Student: Which surface does this nanobody cover? Its target is a cytoplasmic protein from Pseudomonadota, possibly just one domain of it.

Target: MNAYRLVISRHGRLLGQFDSETPWAGDAIRDLLQRLPECDGYRTELFIAREERRLLESGPGGLKVLGREPLFQPLPITALLSGTAPEEPLA

Starting nanobody: QLQLVESGGGLVQAGGSLRLSCTASGSVNEIGWFRQGPGKEREFVAYIYWDSGTAYYADSVKGRFTISRDNAKNTLYLQMNSLKSEDTAVYYCAAAYQSGGRLYAVWGKGTRVTVSS

Modelled complex:
Amino acid sequence: MNAYRLVISRHGRLLGQFDSETPWAGDAIRDLLQRLPECDGYRTELFIAREERRLLESGPGGLKVLGREPLFQPLPITALLSGTAPEEPLA
Amino acid sequence: QLQLVESGGGLVQAGGSLRLSCTASGSVNEIGWFRQGPGKEREFVAYIYWDSGTAYYADSVKGRFTISRDNAKNTLYLQMNSLKSEDTAVYYCAAAYQSGGRLYAVWGKGTRVTVSS
């Protein structure tokens, strides 16, 4: 299961981020990108996590999972918008 | 519609260098390079956010490839050093840009890079 993160700034200030692991995360990010135009001062950066780091503790009963941390990597916006190839509609 | 024109591909020996160029006909939000090698799926190589200049690289090219831009010429460059046979691919320039309030993707036609052993 992939986790997506869209980091959102406006006029040079970090506003926050949108994280999603749902099956609809890609659609949600595409929609958000349409609503956050650069001409209004927005800047967005997109990341994906395909793996996670797990924090473990050793004890008498074996290993215990203390927490989980997604390993986010950069994902170009172009990859999300068009998959792998140009998709100009033919008439 | 925004146009992307690539150049700079060719044949080079392993260990050598090439520089790819991509000129955009208008403003872009994000622009970068993807590649597709023989029998492989297309993968991102490197890209930048145009306004900030913030750049990202695929792990396979970090330390060997450098992406940069020239605002005056509206041109993106990919400097490829220490080339390996695994870098053989068609390299595509691709961008995300806004027009009429909508965000679009656009791709160049590609430029072939062949790295010989």
């Amino acid at each position: 299961m992939n986790a997506y993160r869209l980091v959102i700034s406006r006029h040079g200030r970090l506003l926050g981020q949108f994280d999603s692991e749902t099956p609809w995360a890609g659609d949600a990010i595409r929609d958000l990108l349409q609503r956050l135009p650069e001409c209004d001062g927005y800047r967005t950066e997109l990341f994906i996590a395909r793996e996670e780091r797990r924090l473990l503790e050793s004890g008498p009963g074996g290993l215990k999972v203390l927490g989980r941390e997604p390993l986010f990597q950069p994902l170009p916006i172009t990859a999300l918008l068009s998959g792998t190839a140009p998709e100009e509609p033919l008439a | 519609q925004l146009q992307l024109v690539e150049s700079g591909g060719g044949l080079v020996q392993a260990g050598g260098s090439l520089r790819l160029s991509c000129t955009a006909s208008g403003s872009v939000n994000e622009i970068g390079w993807f590649r597709q090698g023989p029998g492989k799926e297309r993968e991102f190589v490197a890209y930048i956010y145009w306004d900030s200049g913030t750049a990202y690289y695929a792990d396979s090219v970090k330390g060997r490839f450098t992406i940069s831009r020239d605002n005056a010429k509206n041109t993106l460059y990919l400097q490829m050093n220490s080339l390996k046979s695994e870098d053989t691919a068609v390299y595509y320039c691709a961008a995300a840009y806004q027009s009429g309030g909508r965000l679009y993707a656009v791709w160049g036609k590609g430029t072939r890079v062949t790295v010989s052993s």

Tutor: It covers the target's strand around R43 to F47, the loop and helix from P74 to S82, and a neighbouring patch from L33 to E38. Numbering runs sequentially along each chain, with no antibody scheme. All structures and binding changes here are computed predictions, not laboratory measurements.

Student: Explain what the binder mutation Y47I does to binding.

Tutor: It is predicted to impair binding. The binder's Y47 lies against target P74, L75 and P76 and hydrogen bonds to the L75 backbone. Isoleucine has neither the flat ring nor the hydroxyl, which may explain the loss, though the variant cannot be placed reliably. The starting design remains the parent sequence, the one each trial builds on.

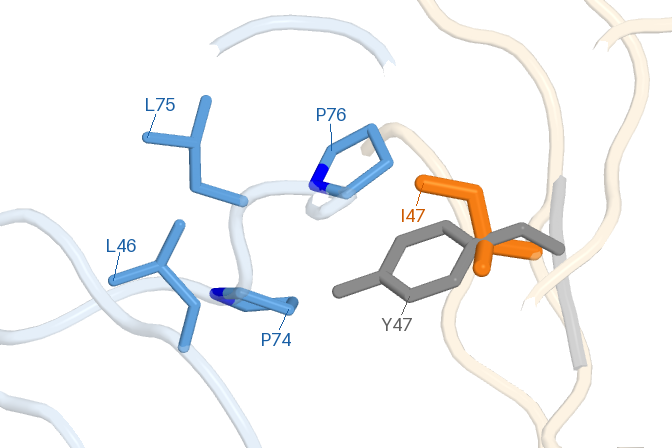
Y47I is laid onto the earlier pose, with the old side chain gray, the new one orange, and target L46, P74, L75 and P76 blue. Here and below, any dashes link polar atoms that lie close in one sampled model; the text follows the consensus of the predictions, so the two can differ.

Student: What is the expected outcome of Y56F?

Tutor: Probably greatly diminished binding. The binder's Y56 rests on target E45, F47 and P74 and hydrogen bonds to E45. No dependable pose emerges for the variant, but phenylalanine lacks only the hydroxyl, so that bond seems important.

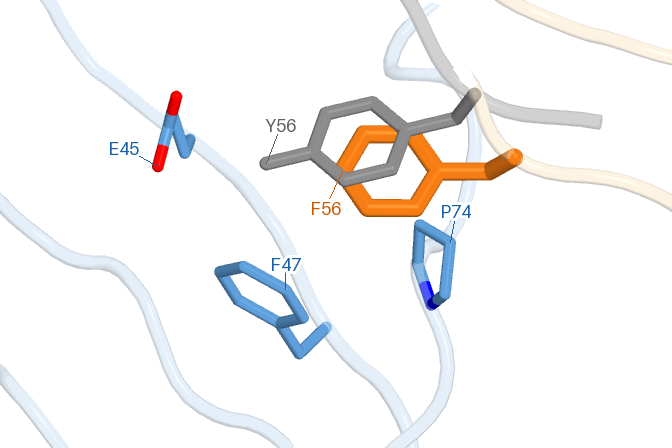
Y56F is shown with target E45, F47 and P74.

Student: Assume Y47M is introduced. Is binding predicted to drop?

Tutor: Yes, it's predicted to drop sharply, leaving the pose uncertain. Methionine is hydrophobic and flexible, but presumably cannot replace a ring against the target's prolines or the hydrogen bond to L75.

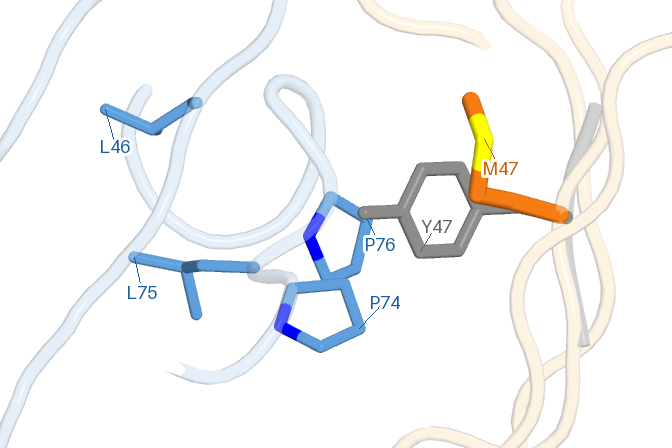
Y47M is laid onto the earlier pose beside target L46, P74, L75 and P76.

Student: What does A96V do to binding?

Tutor: It impairs predicted binding severely. The binder's A96 only grazes target I77, T78 and L81. Valine's contacts are uncertain, but its two extra methyl groups may not fit there.

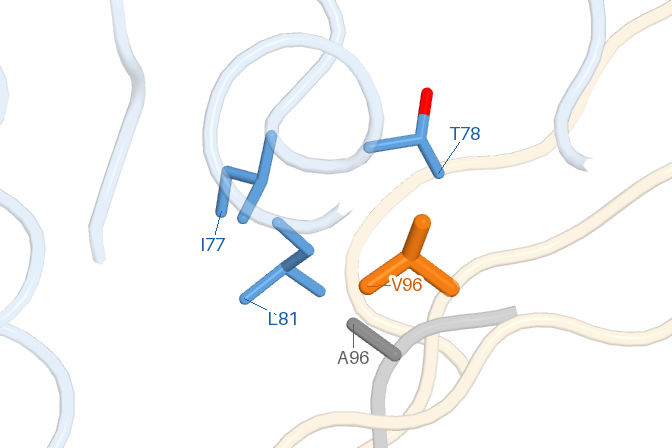
A96V is shown with target I77, T78 and L81.

Student: What should I expect from S52Q?

Tutor: Predicted binding is about unchanged. The binder's S52 hydrogen bonds to target R43. Glutamine touches R43 without that bond, while binder A96 gains contact with target I77. The bond appears dispensable, but the mutation is not kept.

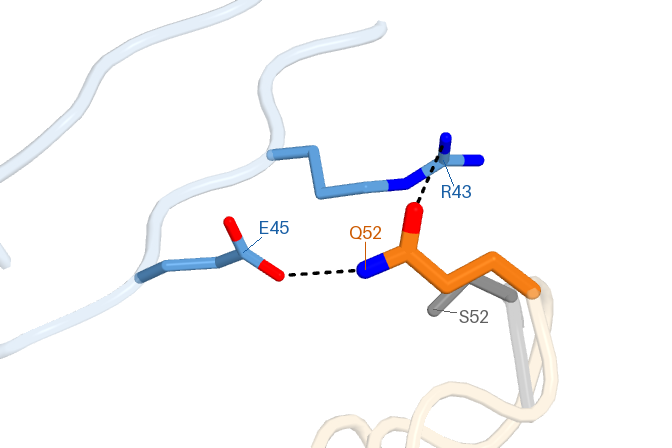
S52Q is shown with target R43 and E45.

Student: Suppose Y104W and A105Q come together. Does binding drop?

Tutor: Yes, it's predicted to drop. The binder's A105 sits against target L81, which Y104 only brushes. Both replacements are larger and could crowd that helix, but the pose is unresolved and neither mutation can be blamed alone.

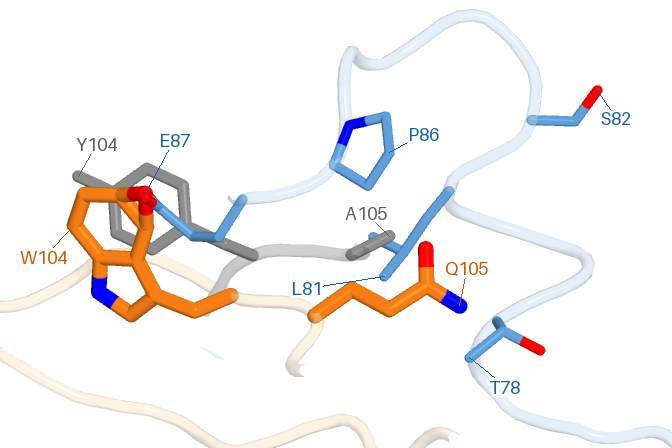
Y104W and A105Q appear with target T78, L81, S82, P86 and E87.

Student: Explain the effect of E30Y.

Tutor: It weakens modelled binding. The binder's E30 contacts target P76 and I77 and hydrogen bonds to the I77 and T78 backbone and the T78 side chain. A carboxylate suits the exposed backbone NH groups at the start of a helix. Tyrosine, which yields no reliable pose, probably cannot reproduce that network.

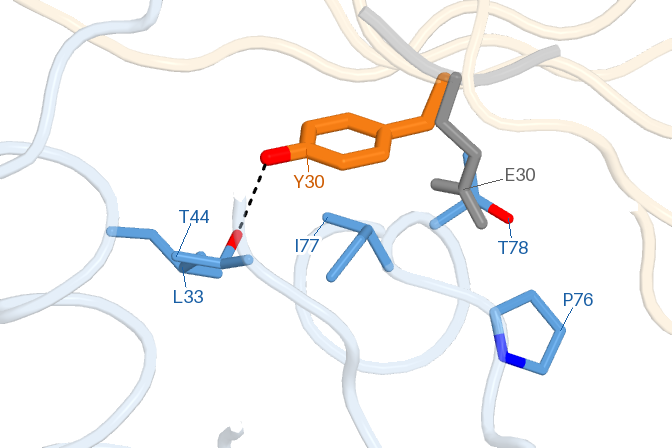
E30Y is shown with target L33, T44, P76, I77 and T78.

Student: What is the expected outcome of Y47I with R102K?

Tutor: Probably diminished binding, with no clear placement. The binder's R102 has little contact with target Q34, and lysine keeps its charge. Y47I is already unfavorable alone, so the missing tyrosine could account for this trial.

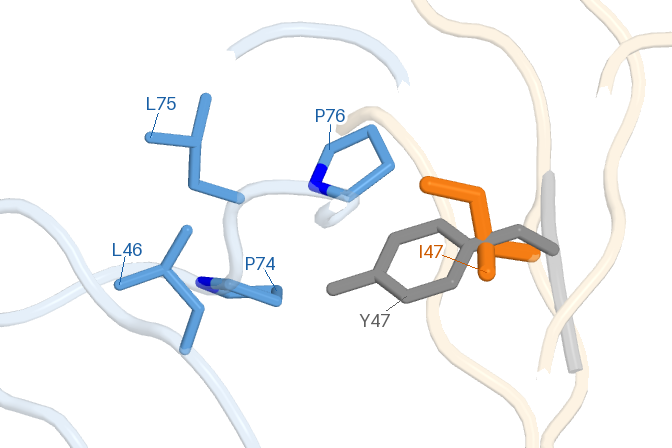
Y47I is overlaid on the earlier pose near target L46, P74, L75 and P76.

Student: Assume N29H is introduced. Is binding predicted to fall?

Tutor: No, it's predicted to stay roughly level. The binder's N29 touches target E38. Histidine keeps that contact and adds hydrogen bonds to E38 and the T44 backbone. The contacts don't explain why this brings no gain, and the parent sequence stays.

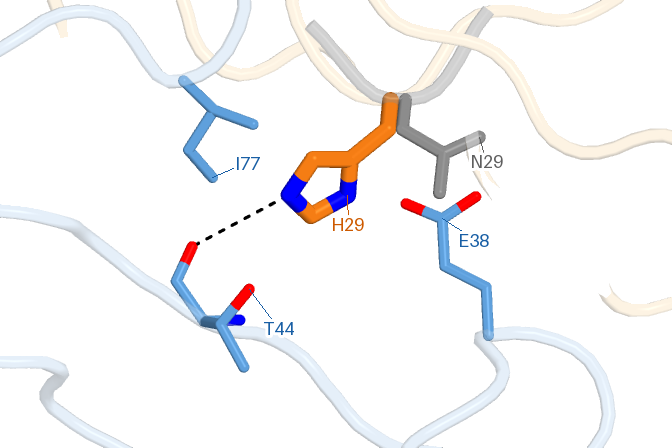
N29H is shown with target E38, T44 and I77.

Student: What does Y56D do?

Tutor: It greatly impairs predicted binding. Aspartate removes the ring that meets target F47 and P74, and would put a negative charge near E45. Lost packing and repulsion are plausible causes, though there is no trustworthy pose to check.

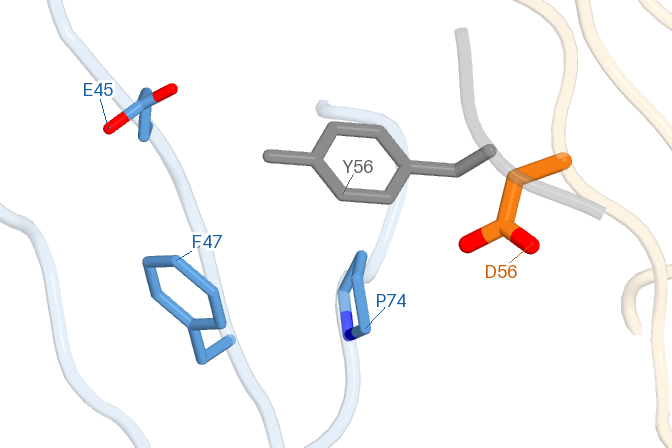
Y56D is shown with target E45, F47 and P74.

Student: What outcome is expected for A95Y?

Tutor: Weaker binding is expected. The binder's A95 scarcely reaches target T78, so there is little contact to lose. The variant's placement is uncertain, but so large a ring might disturb the interface or the nanobody's own packing.

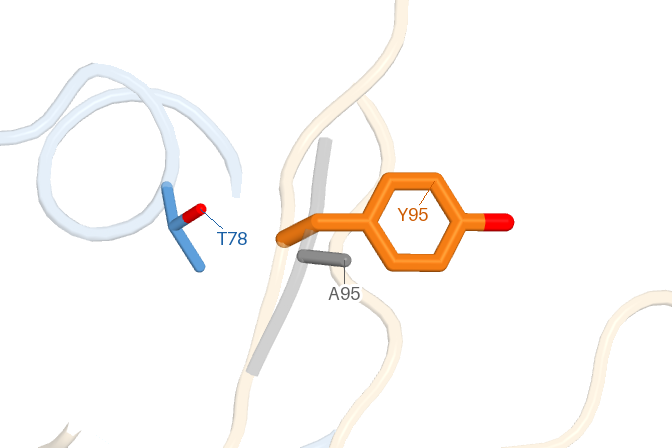
A95Y is laid onto the earlier pose beside target T78.

Student: Suppose Y47M is paired with S52E. Does binding drop?

Tutor: Yes, it's predicted to drop. Glutamate could in principle pair with target R43, the serine's partner, but no dependable pose shows this. Whatever it contributes, it does not appear to make up for losing binder Y47.

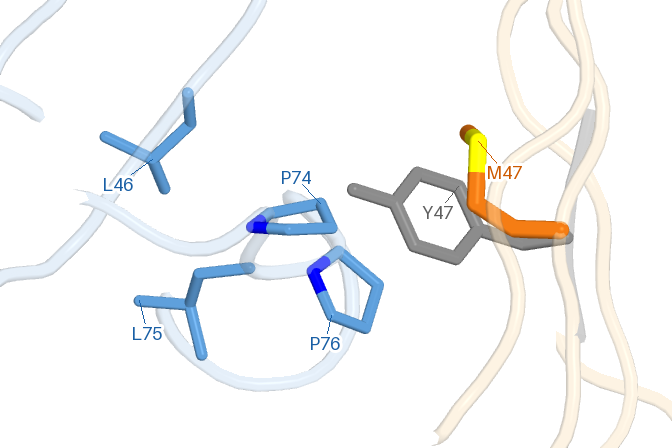
Y47M is overlaid on the earlier pose near target L46, P74, L75 and P76.

Student: Explain what L103I does to binding.

Tutor: It is predicted to impair binding severely. The binder's L103 nestles against target L33 and L81, and its backbone hydrogen bonds to Q34. Isoleucine is the same size but branches nearer the backbone. Its contacts are unresolved, yet the result suggests that shape matters as well as hydrophobicity.

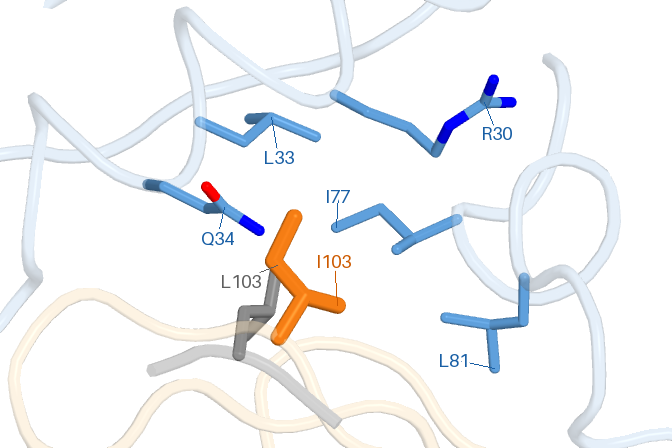
L103I is shown with target R30, L33, Q34, I77 and L81.

Student: What is the expected outcome of N29Y?

Tutor: Greatly improved binding is predicted. Where asparagine meets only target E38, tyrosine also reaches I77 and hydrogen bonds to both the backbone and side chain of T44. Histidine bonds to that backbone too, without benefit, so tyrosine's longer reach may be the difference. This variant becomes the parent sequence.

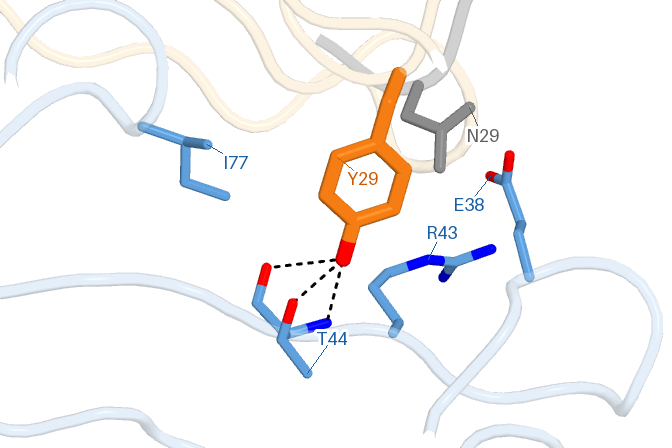
N29Y is shown with target E38, R43, T44 and I77.

Student: Assume Y29Q and Y56N are introduced into it. Is binding predicted to drop?

Tutor: Yes, predicted to drop. The binder's Q29 keeps only target E38, losing T44 and I77, and N56 keeps only P74, losing E45 and F47. Hydrogen bonds also vanish between binder Y49 and the target's L46 backbone, and between the binder's A96 backbone and target T78. Both amides may be too short, but their effects can't be separated.

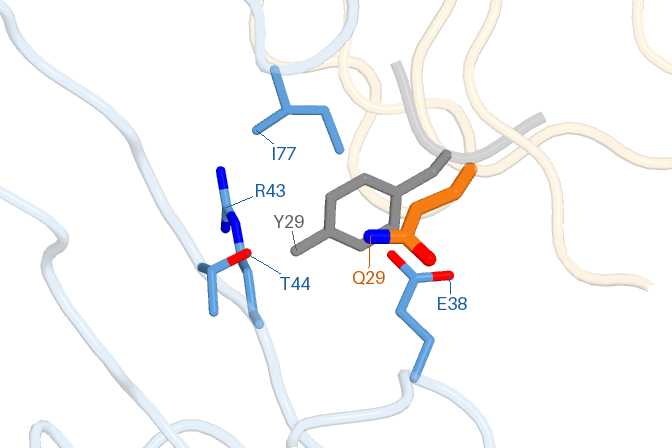
Y29Q is shown with target E38, R43, T44 and I77.

Student: What does Y47M do with the binder's Y29 in place?

Tutor: It again impairs predicted binding severely, with no reliable pose. The gain at position 29 apparently cannot replace the hold of binder Y47 on target P74 to P76.

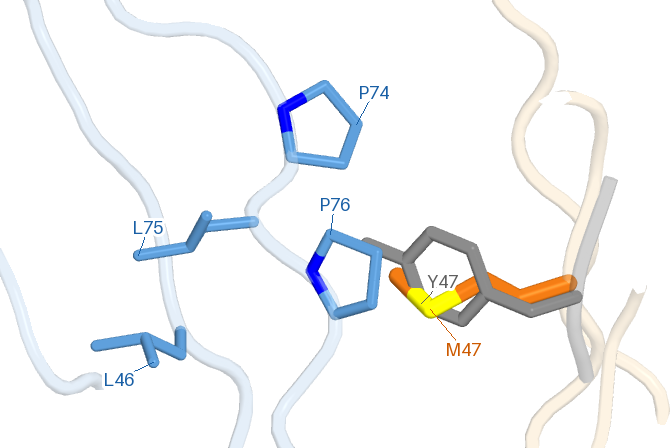
Y47M is shown with target L46, P74, L75 and P76.

Student: What should I expect from E30Q?

Tutor: Much weaker predicted binding. Glutamine still contacts target P76 and I77 and bonds to the I77 backbone, but both of glutamate's bonds to T78 go. Binder A96 and W107 also lose T78, and F34 loses A79, while binder R42 and W107 gain contacts with target P86 and A85, respectively. As the two side chains are similar in size, the helix start seems to need a carboxylate's charge or its two accepting oxygens.

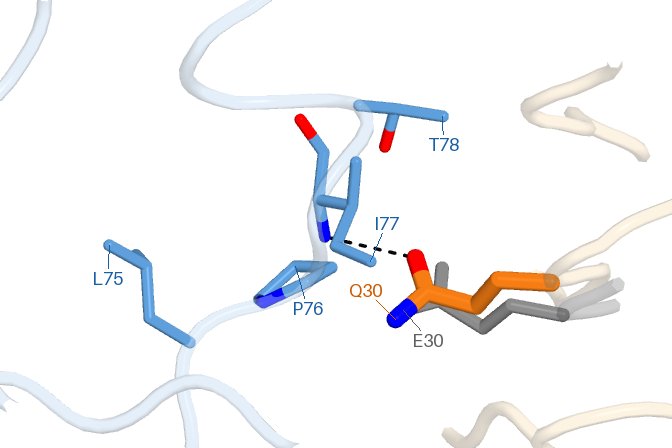
E30Q is shown with target L75, P76, I77 and T78.

Student: Suppose E30Q comes with G101N. Does binding fall?

Tutor: Yes, it's predicted to fall. The binder's Q30 keeps only target P76 and the I77 backbone bond, and position 101 skims target Q34 before and after. Binder Y47 and Y49 lose their bonds to the L75 and L46 backbone, and Y56 its packing against E45. New contacts from binder F44 to target P74, and from Y49 to R43 and T44, apparently don't compensate. The parent sequence still carries only N29Y.

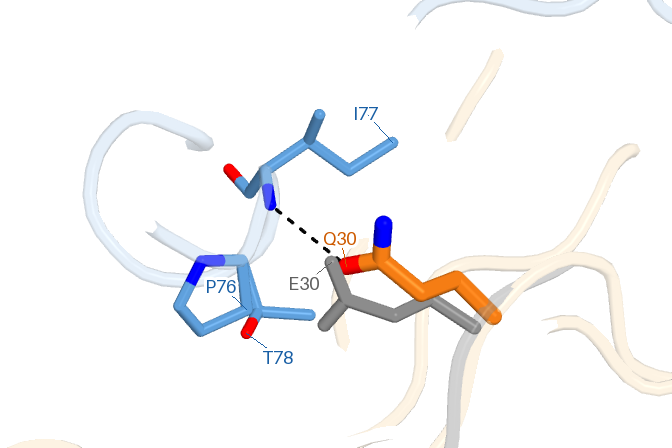
E30Q is shown with target P76, I77 and T78.

Student: Explain what Q98W and Y104Q do together.

Tutor: They greatly enhance predicted binding, and both are kept. In the parent sequence, binder Q98 only brushes target L33, P37 and E38, whereas tryptophan lies against Q34, L36 and P37. Position 104 hardly meets target L81 either way. Binder Y49 shifts its backbone partner from target L46 to T44, and Y29 loses its I77 contact. The broad indole surface is a plausible source of the gain, but no trial isolates it.

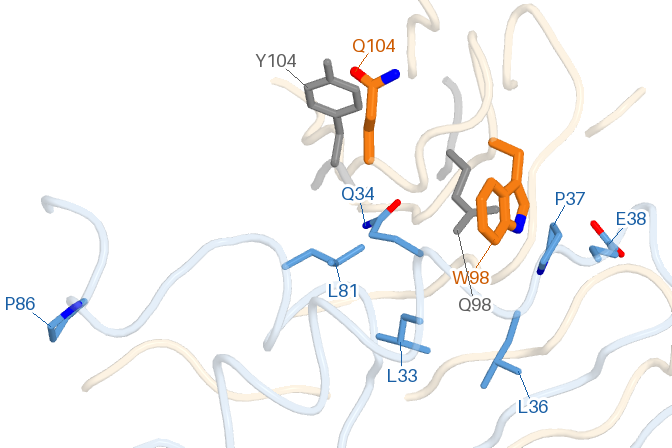
Q98W and Y104Q appear with target L33, Q34, L36, P37, E38 and L81.

Student: Which design ranks best overall?

Tutor: The one carrying N29Y, Q98W and Y104Q. It is predicted to bind far better than the start, and its interface is modelled with confidence.

Final nanobody: QLQLVESGGGLVQAGGSLRLSCTASGSVYEIGWFRQGPGKEREFVAYIYWDSGTAYYADSVKGRFTISRDNAKNTLYLQMNSLKSEDTAVYYCAAAYWSGGRLQAVWGKGTRVTVSS

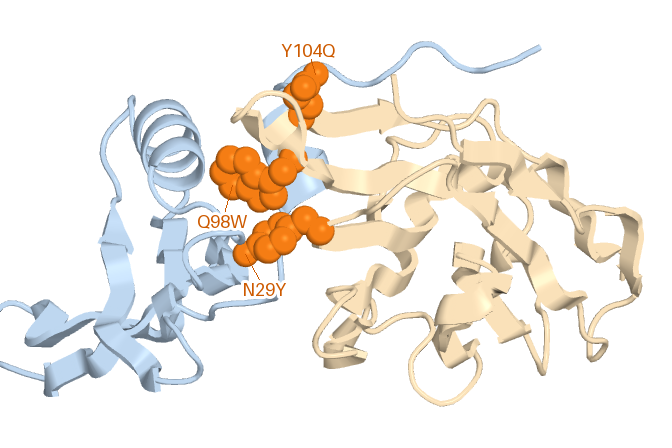
The final complex has the target in pale blue and the binder in pale orange, with side chains that differ from the start as orange spheres.

Student: So what does this target want from a binder?

Tutor: The predictions favor tyrosines that both pack and hydrogen bond: binder Y29 at target E38 and T44, Y47 along P74 to P76, and Y56 at E45, F47 and P74. They favor glutamate at binder position 30 for the helix start at I77 and T78, and leucine at 103 against L33 and L81. Tryptophan at 98, covering target Q34, L36 and P37, is favored together with glutamine at 104.

They disfavor added bulk at binder A95 and A96, and the pairing of Y104W with A105Q, while position 52 tolerates glutamine. Above all, they warn against assuming that similar side chains are interchangeable: Y56F, E30Q and L103I each carry a large predicted cost.